# Mutations at a minibinder interface with a DUF6593 protein

Target, a DUF6593 domain-containing protein from Exidia glandulosa HHB12029 (possibly a single domain of it): MDFTLSHNSPYTTQLVGAEVSYDVQSRNLTRHTTIRRDDATIAEIDWHNFKATTVVMDGEEFKLSDFLKGPSSMTMKREFSLNGSTYVWSSHLKSLRLERDGEKIAEFERHTFRKSKLHVSQAAEKILDFVIVTFICVWREETEMTVALSAS

Starting design, a 90-residue minibinder: MIDEEFKKELLKLVKNEDAGLVDLIKLYKKFLRKQGVDAVLTEEEQELIWEFKQAIRNLYDNGSSGPDDLKKVASKFVKKLEKVFKKKKQ

Predicted starting complex, target first:
């Protein structure tokens, strides 16, 4: 499943696919992000700096740190467990990669002068919403340092 | 040598739940400028600041954000930062 991003931003973009599309919108100076699959809201994220970031997904509210775990380094991996498998996002110079038990199942292709792309293996189809939500979270956190350096 | 003023301002920042990465970077750049050191942050400095931000967030997430808990994490960060600062000053 291949998605083309309308903008190279984790704060505001559309992930346009052949069968399904996702919309990512942020408000309140990027402190609140809504993710929609087609026209249906699948996640609401309330971003905080030192306070706990909270996610509402499938009617359930949880702390992002309880679900998407990782070491303290900004270049380090972020992981979640789902249905007995371990999923790990890792940052690379021109990509973000998602691995399930060591096998690549998604890859974000970073581009500067054209639209970026997200490739998701068909093996991940049943968890696609989790792949998209965690992708936006990881990409947002990866981008946070760059934005902060620009503002200071 | 990281001075006492920096430590005091750092502790004020971490107790402010609305503070964040921008405020941490501004504080550290202010300290670097006061010391006459280049205020452009290296990757190592950026990683330490990010790691500290995540550590403080984890304390708040776990409900373990009492003054002693924050002080311990801040003290560990300052020790690591002093090593990197000494390399930069060289």
């Amino acid at each position: 499943m291949d998605f083309t991003l309308s903008h190279n931003s984790p704060y505001t973009t559309q992930l346009v696919g052949a069968e399904v599309s996702y919309d990512v919108q942020s408000r309140n100076l990027t402190r609140h992000t809504t993710i929609r699959r087609d026209d249906a809201t699948i996640a609401e994220i309330d971003w905080h700096n030192f306070k706990a970031t909270t996610v509402v997904m499938d009617g359930e509210e949880f702390k992002l740190s309880d679900f998407l775990k990782g070491p303290s380094s900004m270049t380090m991996k972020r992981e979640f467990s789902l249905n007995g498998s371990t999923y790990v996002w890792s940052s690379h110079l021109k990509s973000l990669r998602l691995e399930r038990d060591g096998e690549k199942i998604a890859e974000f292709e970073r581009h500067t002068f054209r639209k970026s792309k997200l490739h998701v293996s068909q093996a991940a189809e049943k968890i696609l919403d989790f792949v998209i939500v965690t992708f936006i979270c990881v990409w947002r956190e990866e981008t946070e340092m760059t934005v902060a350096l620009s503002a200071s | 040598m990281i001075d006492e003023e920096f430590k005091k301002e750092l502790l004020k920042l971490v107790k402010n739940e609305d503070a964040g990465l921008v405020d941490l970077i501004k504080l550290y750049k202010k300290f670097l400028r006061k010391q006459g050191v280049d205020a452009v942050l290296t990757e190592e400095e950026q990683e330490l600041i990010w790691e500290f931000k995540q550590a403080i967030r984890n304390l708040y997430d776990n409900g373990s954000s009492g003054p002693d808990d924050l002080k311990k994490v801040a003290s560990k960060f300052v020790k690591k930062l002093e090593k990197v600062f000494k390399k930069k000053k060289q």

The site spans the target's loop from H48 to T53, nearby K63 and S65, a loop from G70 to M74, and the helix carrying M145, A148 and L149. The binder meets it mainly with helices 2 and 3. All structures and outcomes here are computed, not measured. Each round mutates the best design so far, called the incumbent, and mutations always refer to the binder.

## Round 1: W50->F and E51->N

In helix 3, binder W50 rests against target M74, E141 and M145, and binder E51 against target S72. Predicted affinity stays about level, so the starting design remains the incumbent.

The phenylalanine reaches target S73, M74 and M145, while the asparagine only grazes target S72. A smaller ring appears able to serve the methionines, though the two mutations could mask each other.

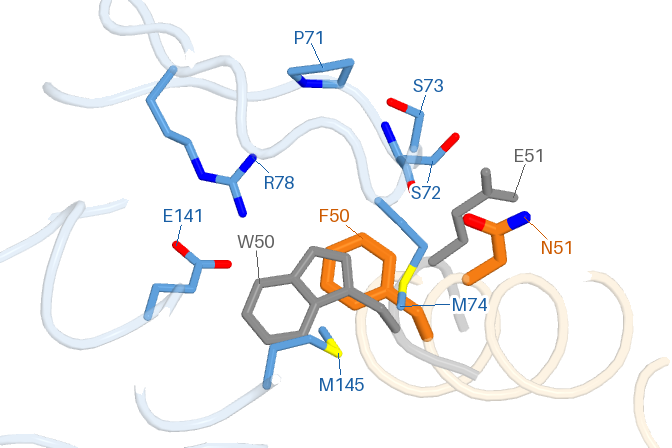
W50->F and E51->N near target S72, S73, M74 and M145, with old side chains gray, new ones orange and target residues blue. Here and below, any dashes link polar atoms that lie close in one sampled model; the discussion ignores those that don't recur across predictions.

## Round 2: R57->K and Y60->S

Binder R57, in helix 3, hydrogen-bonds to the backbone of target H48 and N49 and forms a salt bridge with target E141. Binder Y60 lies against target F50. The variant shows better predicted binding and becomes the incumbent.

The lysine gives up the salt bridge but keeps the bond to target H48, lies along target N49 to K51 and bonds to target T53. The serine touches target K51 and bonds to the backbone of target A52. Slimmer polar side chains may fit this loop more closely, but neither can be credited alone.

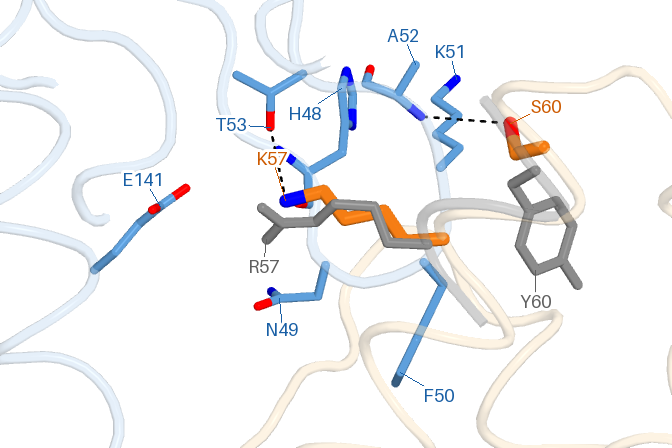
R57->K and Y60->S beside target H48 to T53 and E141.

## Round 3: K26->R and W50->F

Binder K26, in helix 2, touches target S152. Binder W50 now bonds to the backbone of target S72 and contacts target S73, M74, M76 and M145. Should the pair be adopted, the target is expected to be held more tightly, so both are carried forward.

The arginine finds no lasting partner. The phenylalanine sits among target P71, S73, M74 and M145, and binder Q46 gains a hydrogen bond to target S152. A nonpolar ring plausibly suits proline and methionine, although W50->F brought no net gain with its partner mutation in round 1.

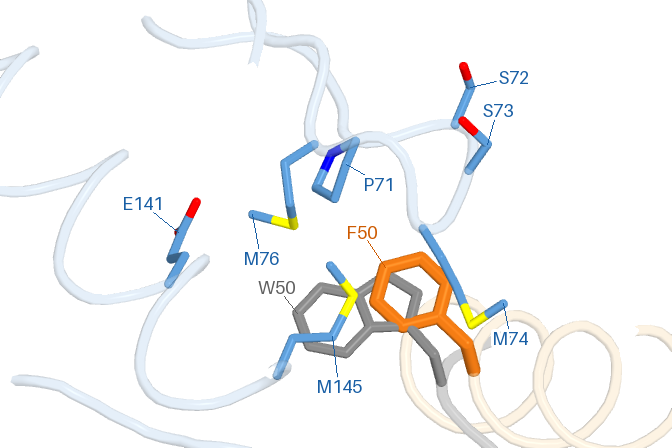
W50->F among target P71, S73, M74 and M145.

## Round 4: D18->N and K53->Q

Binder D18, in a loop, forms a salt bridge with target R31, and binder K53, in helix 3, lies against target N49 and F50. Predicted affinity is similar to that of the incumbent, which is retained.

The asparagine hydrogen-bonds to target R31. The glutamine still touches target F50 and bonds to the backbone of target N49. Neutral amides seem able to replace these charges.

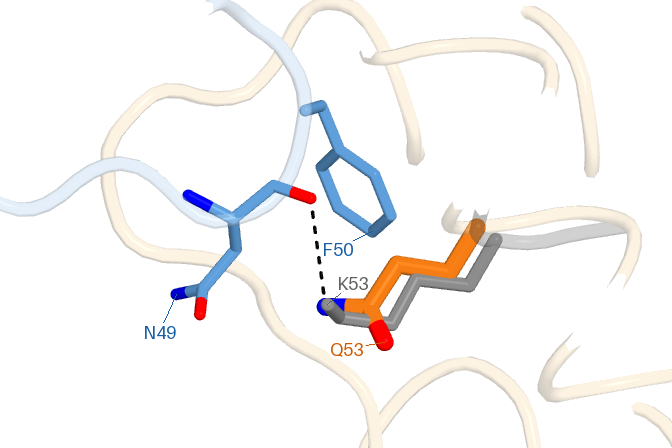
K53->Q beside target N49 and F50.

## Round 5: A19->G and D61->E

Binder A19, in a loop, makes a backbone hydrogen bond to target N49. Binder D61, in helix 3, touches target A52, bonds through its backbone to target K63 and also bonds to target S65. Predicted affinity falls sharply, and the pair is dropped.

Both new residues keep these contacts, so the local picture does not explain the loss. Farther away, binder Q46 loses its bond to target S152.

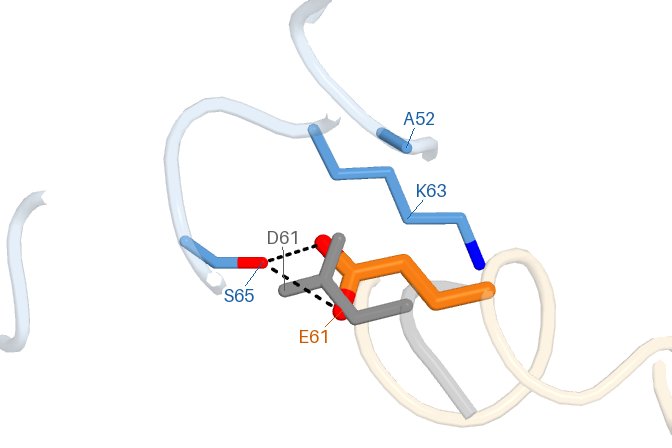
D61->E beside target A52, K63 and S65.

## Round 6: K15->S and S65->D

Neither binder K15, in helix 1, nor binder S65, in a loop, has a persistent contact with the target. The variant shows better predicted binding and replaces the incumbent.

The serine at position 15 remains unengaged, while the aspartate forms a salt bridge with target K51. That charge pair is the likelier source of the gain, though it is not tested alone.

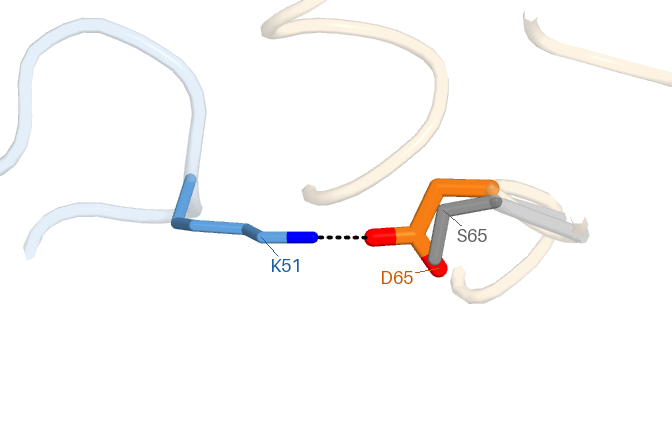
S65->D beside target K51.

## Round 7: V22->L and D61->R

Binder V22, in helix 2, sits against target V147 and A148, and binder D61 bonds to target K63 and S65. With these mutations, the target is expected to be held more weakly, so the incumbent stands.

The leucine shifts toward target A151 and S152. The arginine forms a salt bridge with target D66 but comes close to target K69, and binder D65 loses its bridge to target K51. Repulsion and the lost pair may outweigh the new one, and the leucine may also contribute.

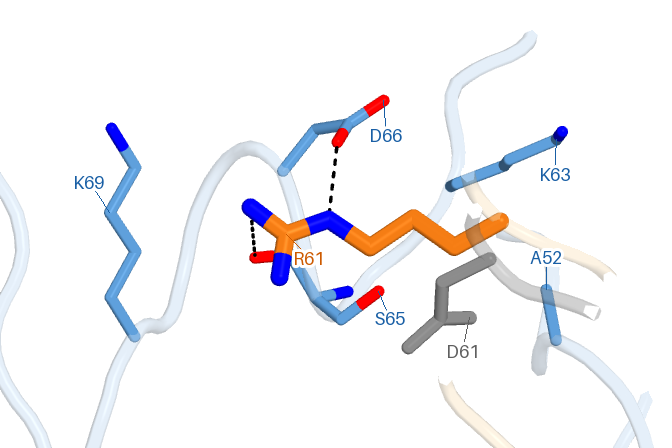
D61->R near target K63, S65, D66 and K69.

## Round 8: V14->F and K53->N

Binder V14, in helix 1, touches target F50, and binder K53 touches target N49 and F50. Predicted affinity is far lower than the incumbent's, and neither mutation is kept.

The variant cannot be placed on the target with confidence, so its contacts are unknown. A bulky ring might crowd target F50, or the short asparagine might cover it poorly, but both ideas are conjecture.

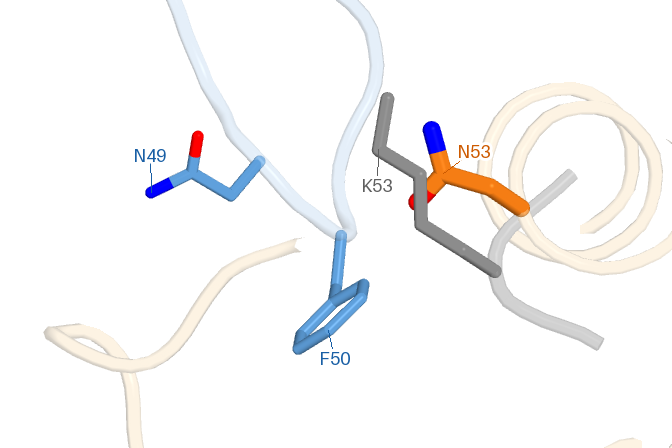
K53->N with target N49 and F50.

## Round 9: I25->Y

Binder I25, in helix 2, contacts only target A148 in the incumbent. Predicted affinity rises, and the mutation is carried forward.

The tyrosine spreads across target A148, L149 and S152, and binder E47 gains a hydrogen bond to the backbone of target M74. This single mutation accounts for the gain, probably because a broad ring covers more of the target's helix end.

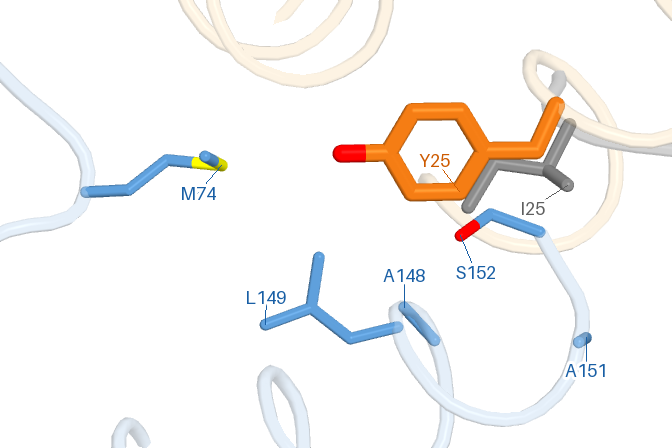
I25->Y against target A148, L149 and S152.

## Round 10: A19->G and L21->V

Binder A19 bonds through its backbone to target N49, and binder L21, in helix 2, nestles against target M145 and A148. The variant shows poorer predicted binding and is set aside.

The glycine keeps the backbone bond. The valine touches target N49 and A148 but misses M145, and binder L41 and Q46 lose interactions with target S152. The shorter side chain may let helix 2 settle less favorably.

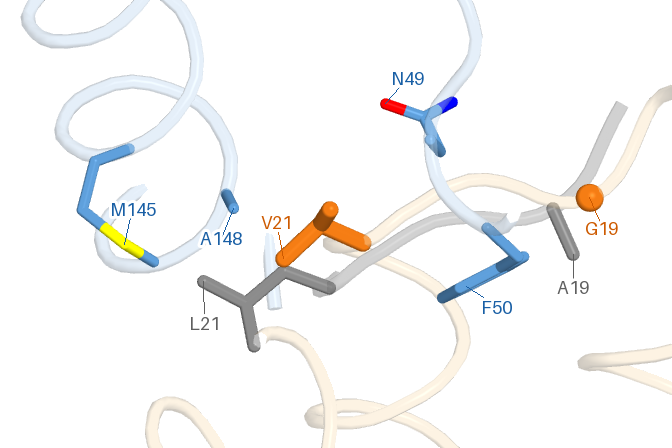
L21->V and A19->G near target N49, F50, M145 and A148.

## Round 11: D18->N

Binder D18 pairs with target R31 through a salt bridge. Should this mutation be adopted alone, the target is expected to be held about equally tightly, so the incumbent stays.

As in round 4, a hydrogen bond replaces the bridge, suggesting that a neutral polar partner suffices here.

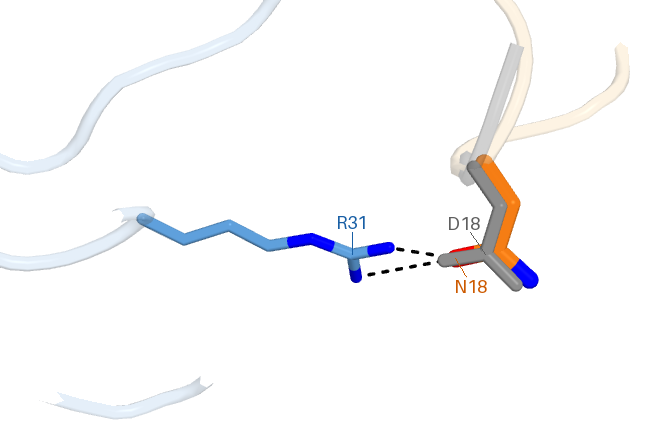
D18->N beside target R31.

## Round 12: L21->V and D61->E

Binder L21 contacts target M145 and A148, while binder D61 bonds to target K63 and S65. Predicted affinity is much lower than the incumbent's, and the pair is discarded.

The valine only brushes target F50 and A148, and the same interactions with target S152 disappear as in round 10. The glutamate keeps both bonds and touches target A52. Poor packing at position 21 is the more visible defect, though the glutamate may add to it.

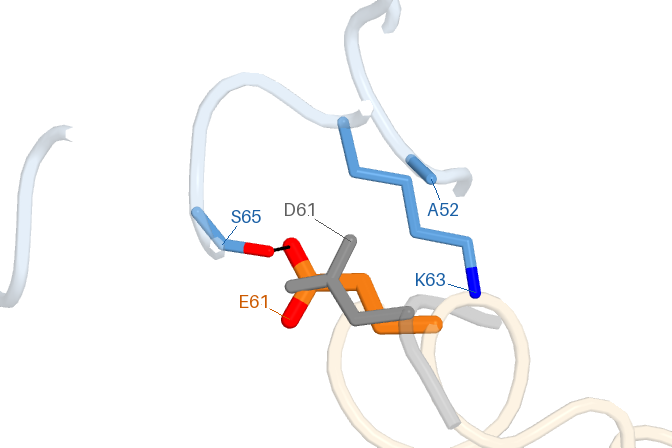
D61->E near target A52, K63 and S65.

## Round 13: V22->T and D61->E

Binder V22 lies against target V147 and A148, and binder D61 again bonds to target K63 and S65. Predicted affinity is essentially flat, leaving the incumbent in place.

The threonine makes only glancing contact with the target helix. The glutamate keeps the backbone bond to target K63 and touches target A52 and S65, without bonding to the latter. Glutamate is thus tolerated here, so its effect in rounds 5 and 12 may depend on the accompanying mutation.

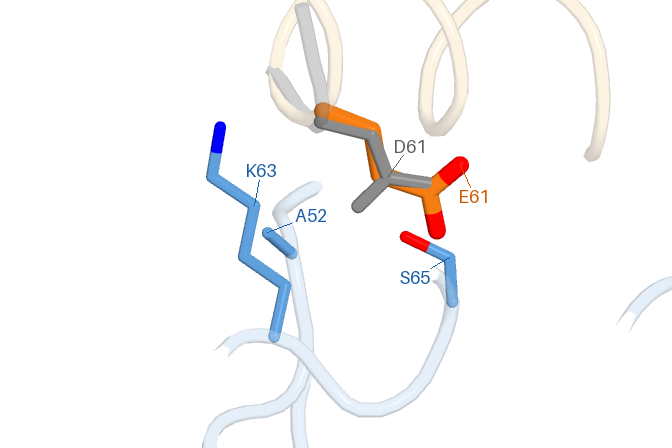
D61->E with target A52, K63 and S65.

## Round 14: E17->P and V22->T

Binder E17, in a loop, skims target R31 and H48, and binder V22 contacts target V147 and A148. The variant shows roughly unchanged predicted binding and is not kept.

The proline stays marginally in touch with target R31, and the threonine rests on target A148. Position 17 seems peripheral, and threonine's resemblance to valine in shape may explain its tolerance.

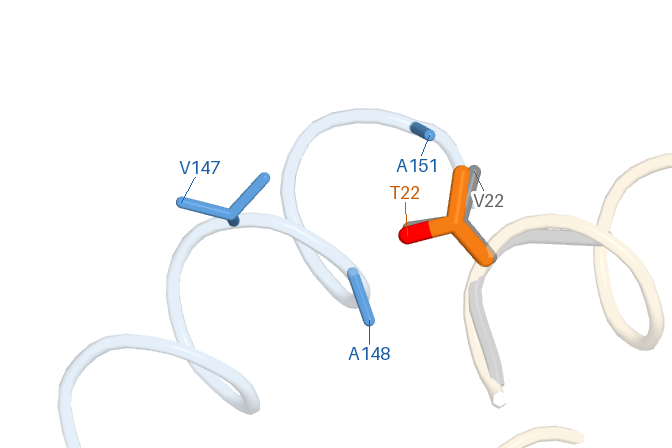
V22->T beside target V147, A148 and A151.

## Round 15: L21->V

Binder L21 spans target M145 and A148. With this mutation alone, the target is expected to be held more weakly, so leucine is retained.

The valine reaches only target A148. Binder V22 slips from target V147 toward A151, and binder L41 and Q46 again lose interactions with target S152. Leucine's extra reach probably keeps helix 2 seated. This mutation alone could account for the loss in round 10.

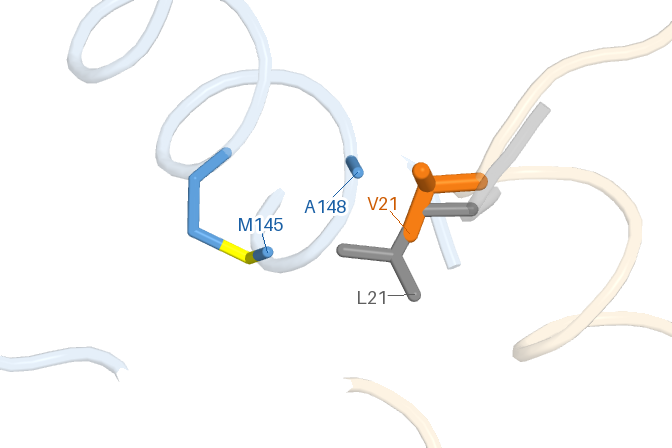
L21->V beside target M145 and A148.

## Round 16: F50->S and Q54->E

In helix 3, binder F50 sits among target P71, S73, M74 and M145, while binder Q54 lightly touches target G70 and P71. Predicted affinity is far below the incumbent's, and both mutations are rejected.

The serine scarcely reaches target M145, the glutamate has no stable contact, and binder Q46 and E47 lose interactions with target M74. Removing the ring from this nonpolar patch is the likely cause, though it is not isolated.

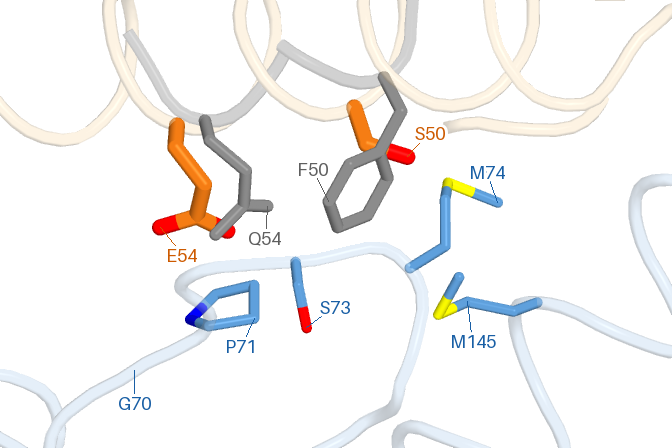
F50->S and Q54->E near target G70, P71, S73, M74 and M145.

## What the target wants from a binder

The best design is the round 9 variant, which carries K15->S, I25->Y, K26->R, W50->F, R57->K, Y60->S and S65->D. It has a confidently modelled interface and is predicted to bind far better than the start.

Final sequence: MIDEEFKKELLKLVSNEDAGLVDLYRLYKKFLRKQGVDAVLTEEEQELIFEFKQAIKNLSDNGSDGPDDLKKVASKFVKKLEKVFKKKKQ

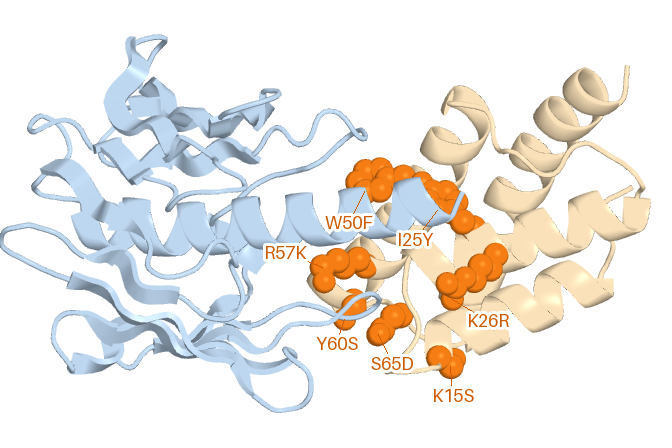
The final complex, with the target pale blue, the binder pale orange and side chains that differ from the start as orange spheres.

The predictions favor substantial nonpolar contact with the target's helix and methionines: leucine at binder position 21 to reach target M145, tyrosine at 25 to cover target A148, L149 and S152, and an aromatic ring at 50 between target M74 and M145. Single mutations support the first two, while the third rests on pairs.

Around target F50, the favored design places binder V14, L24, K53 and I56. Along the rest of that loop, the predictions favor lysine at binder position 57 and serine at 60 for hydrogen bonding, with aspartate at 65 facing target K51. Binder positions 17, 18 and 22 accept proline, asparagine and threonine respectively with little predicted change.

The clearest mutation to avoid is L21->V. The predictions also disfavor F50->S with Q54->E, V14->F with K53->N, V22->L with D61->R, and D61->E with either A19->G or L21->V, although blame within those pairs remains uncertain.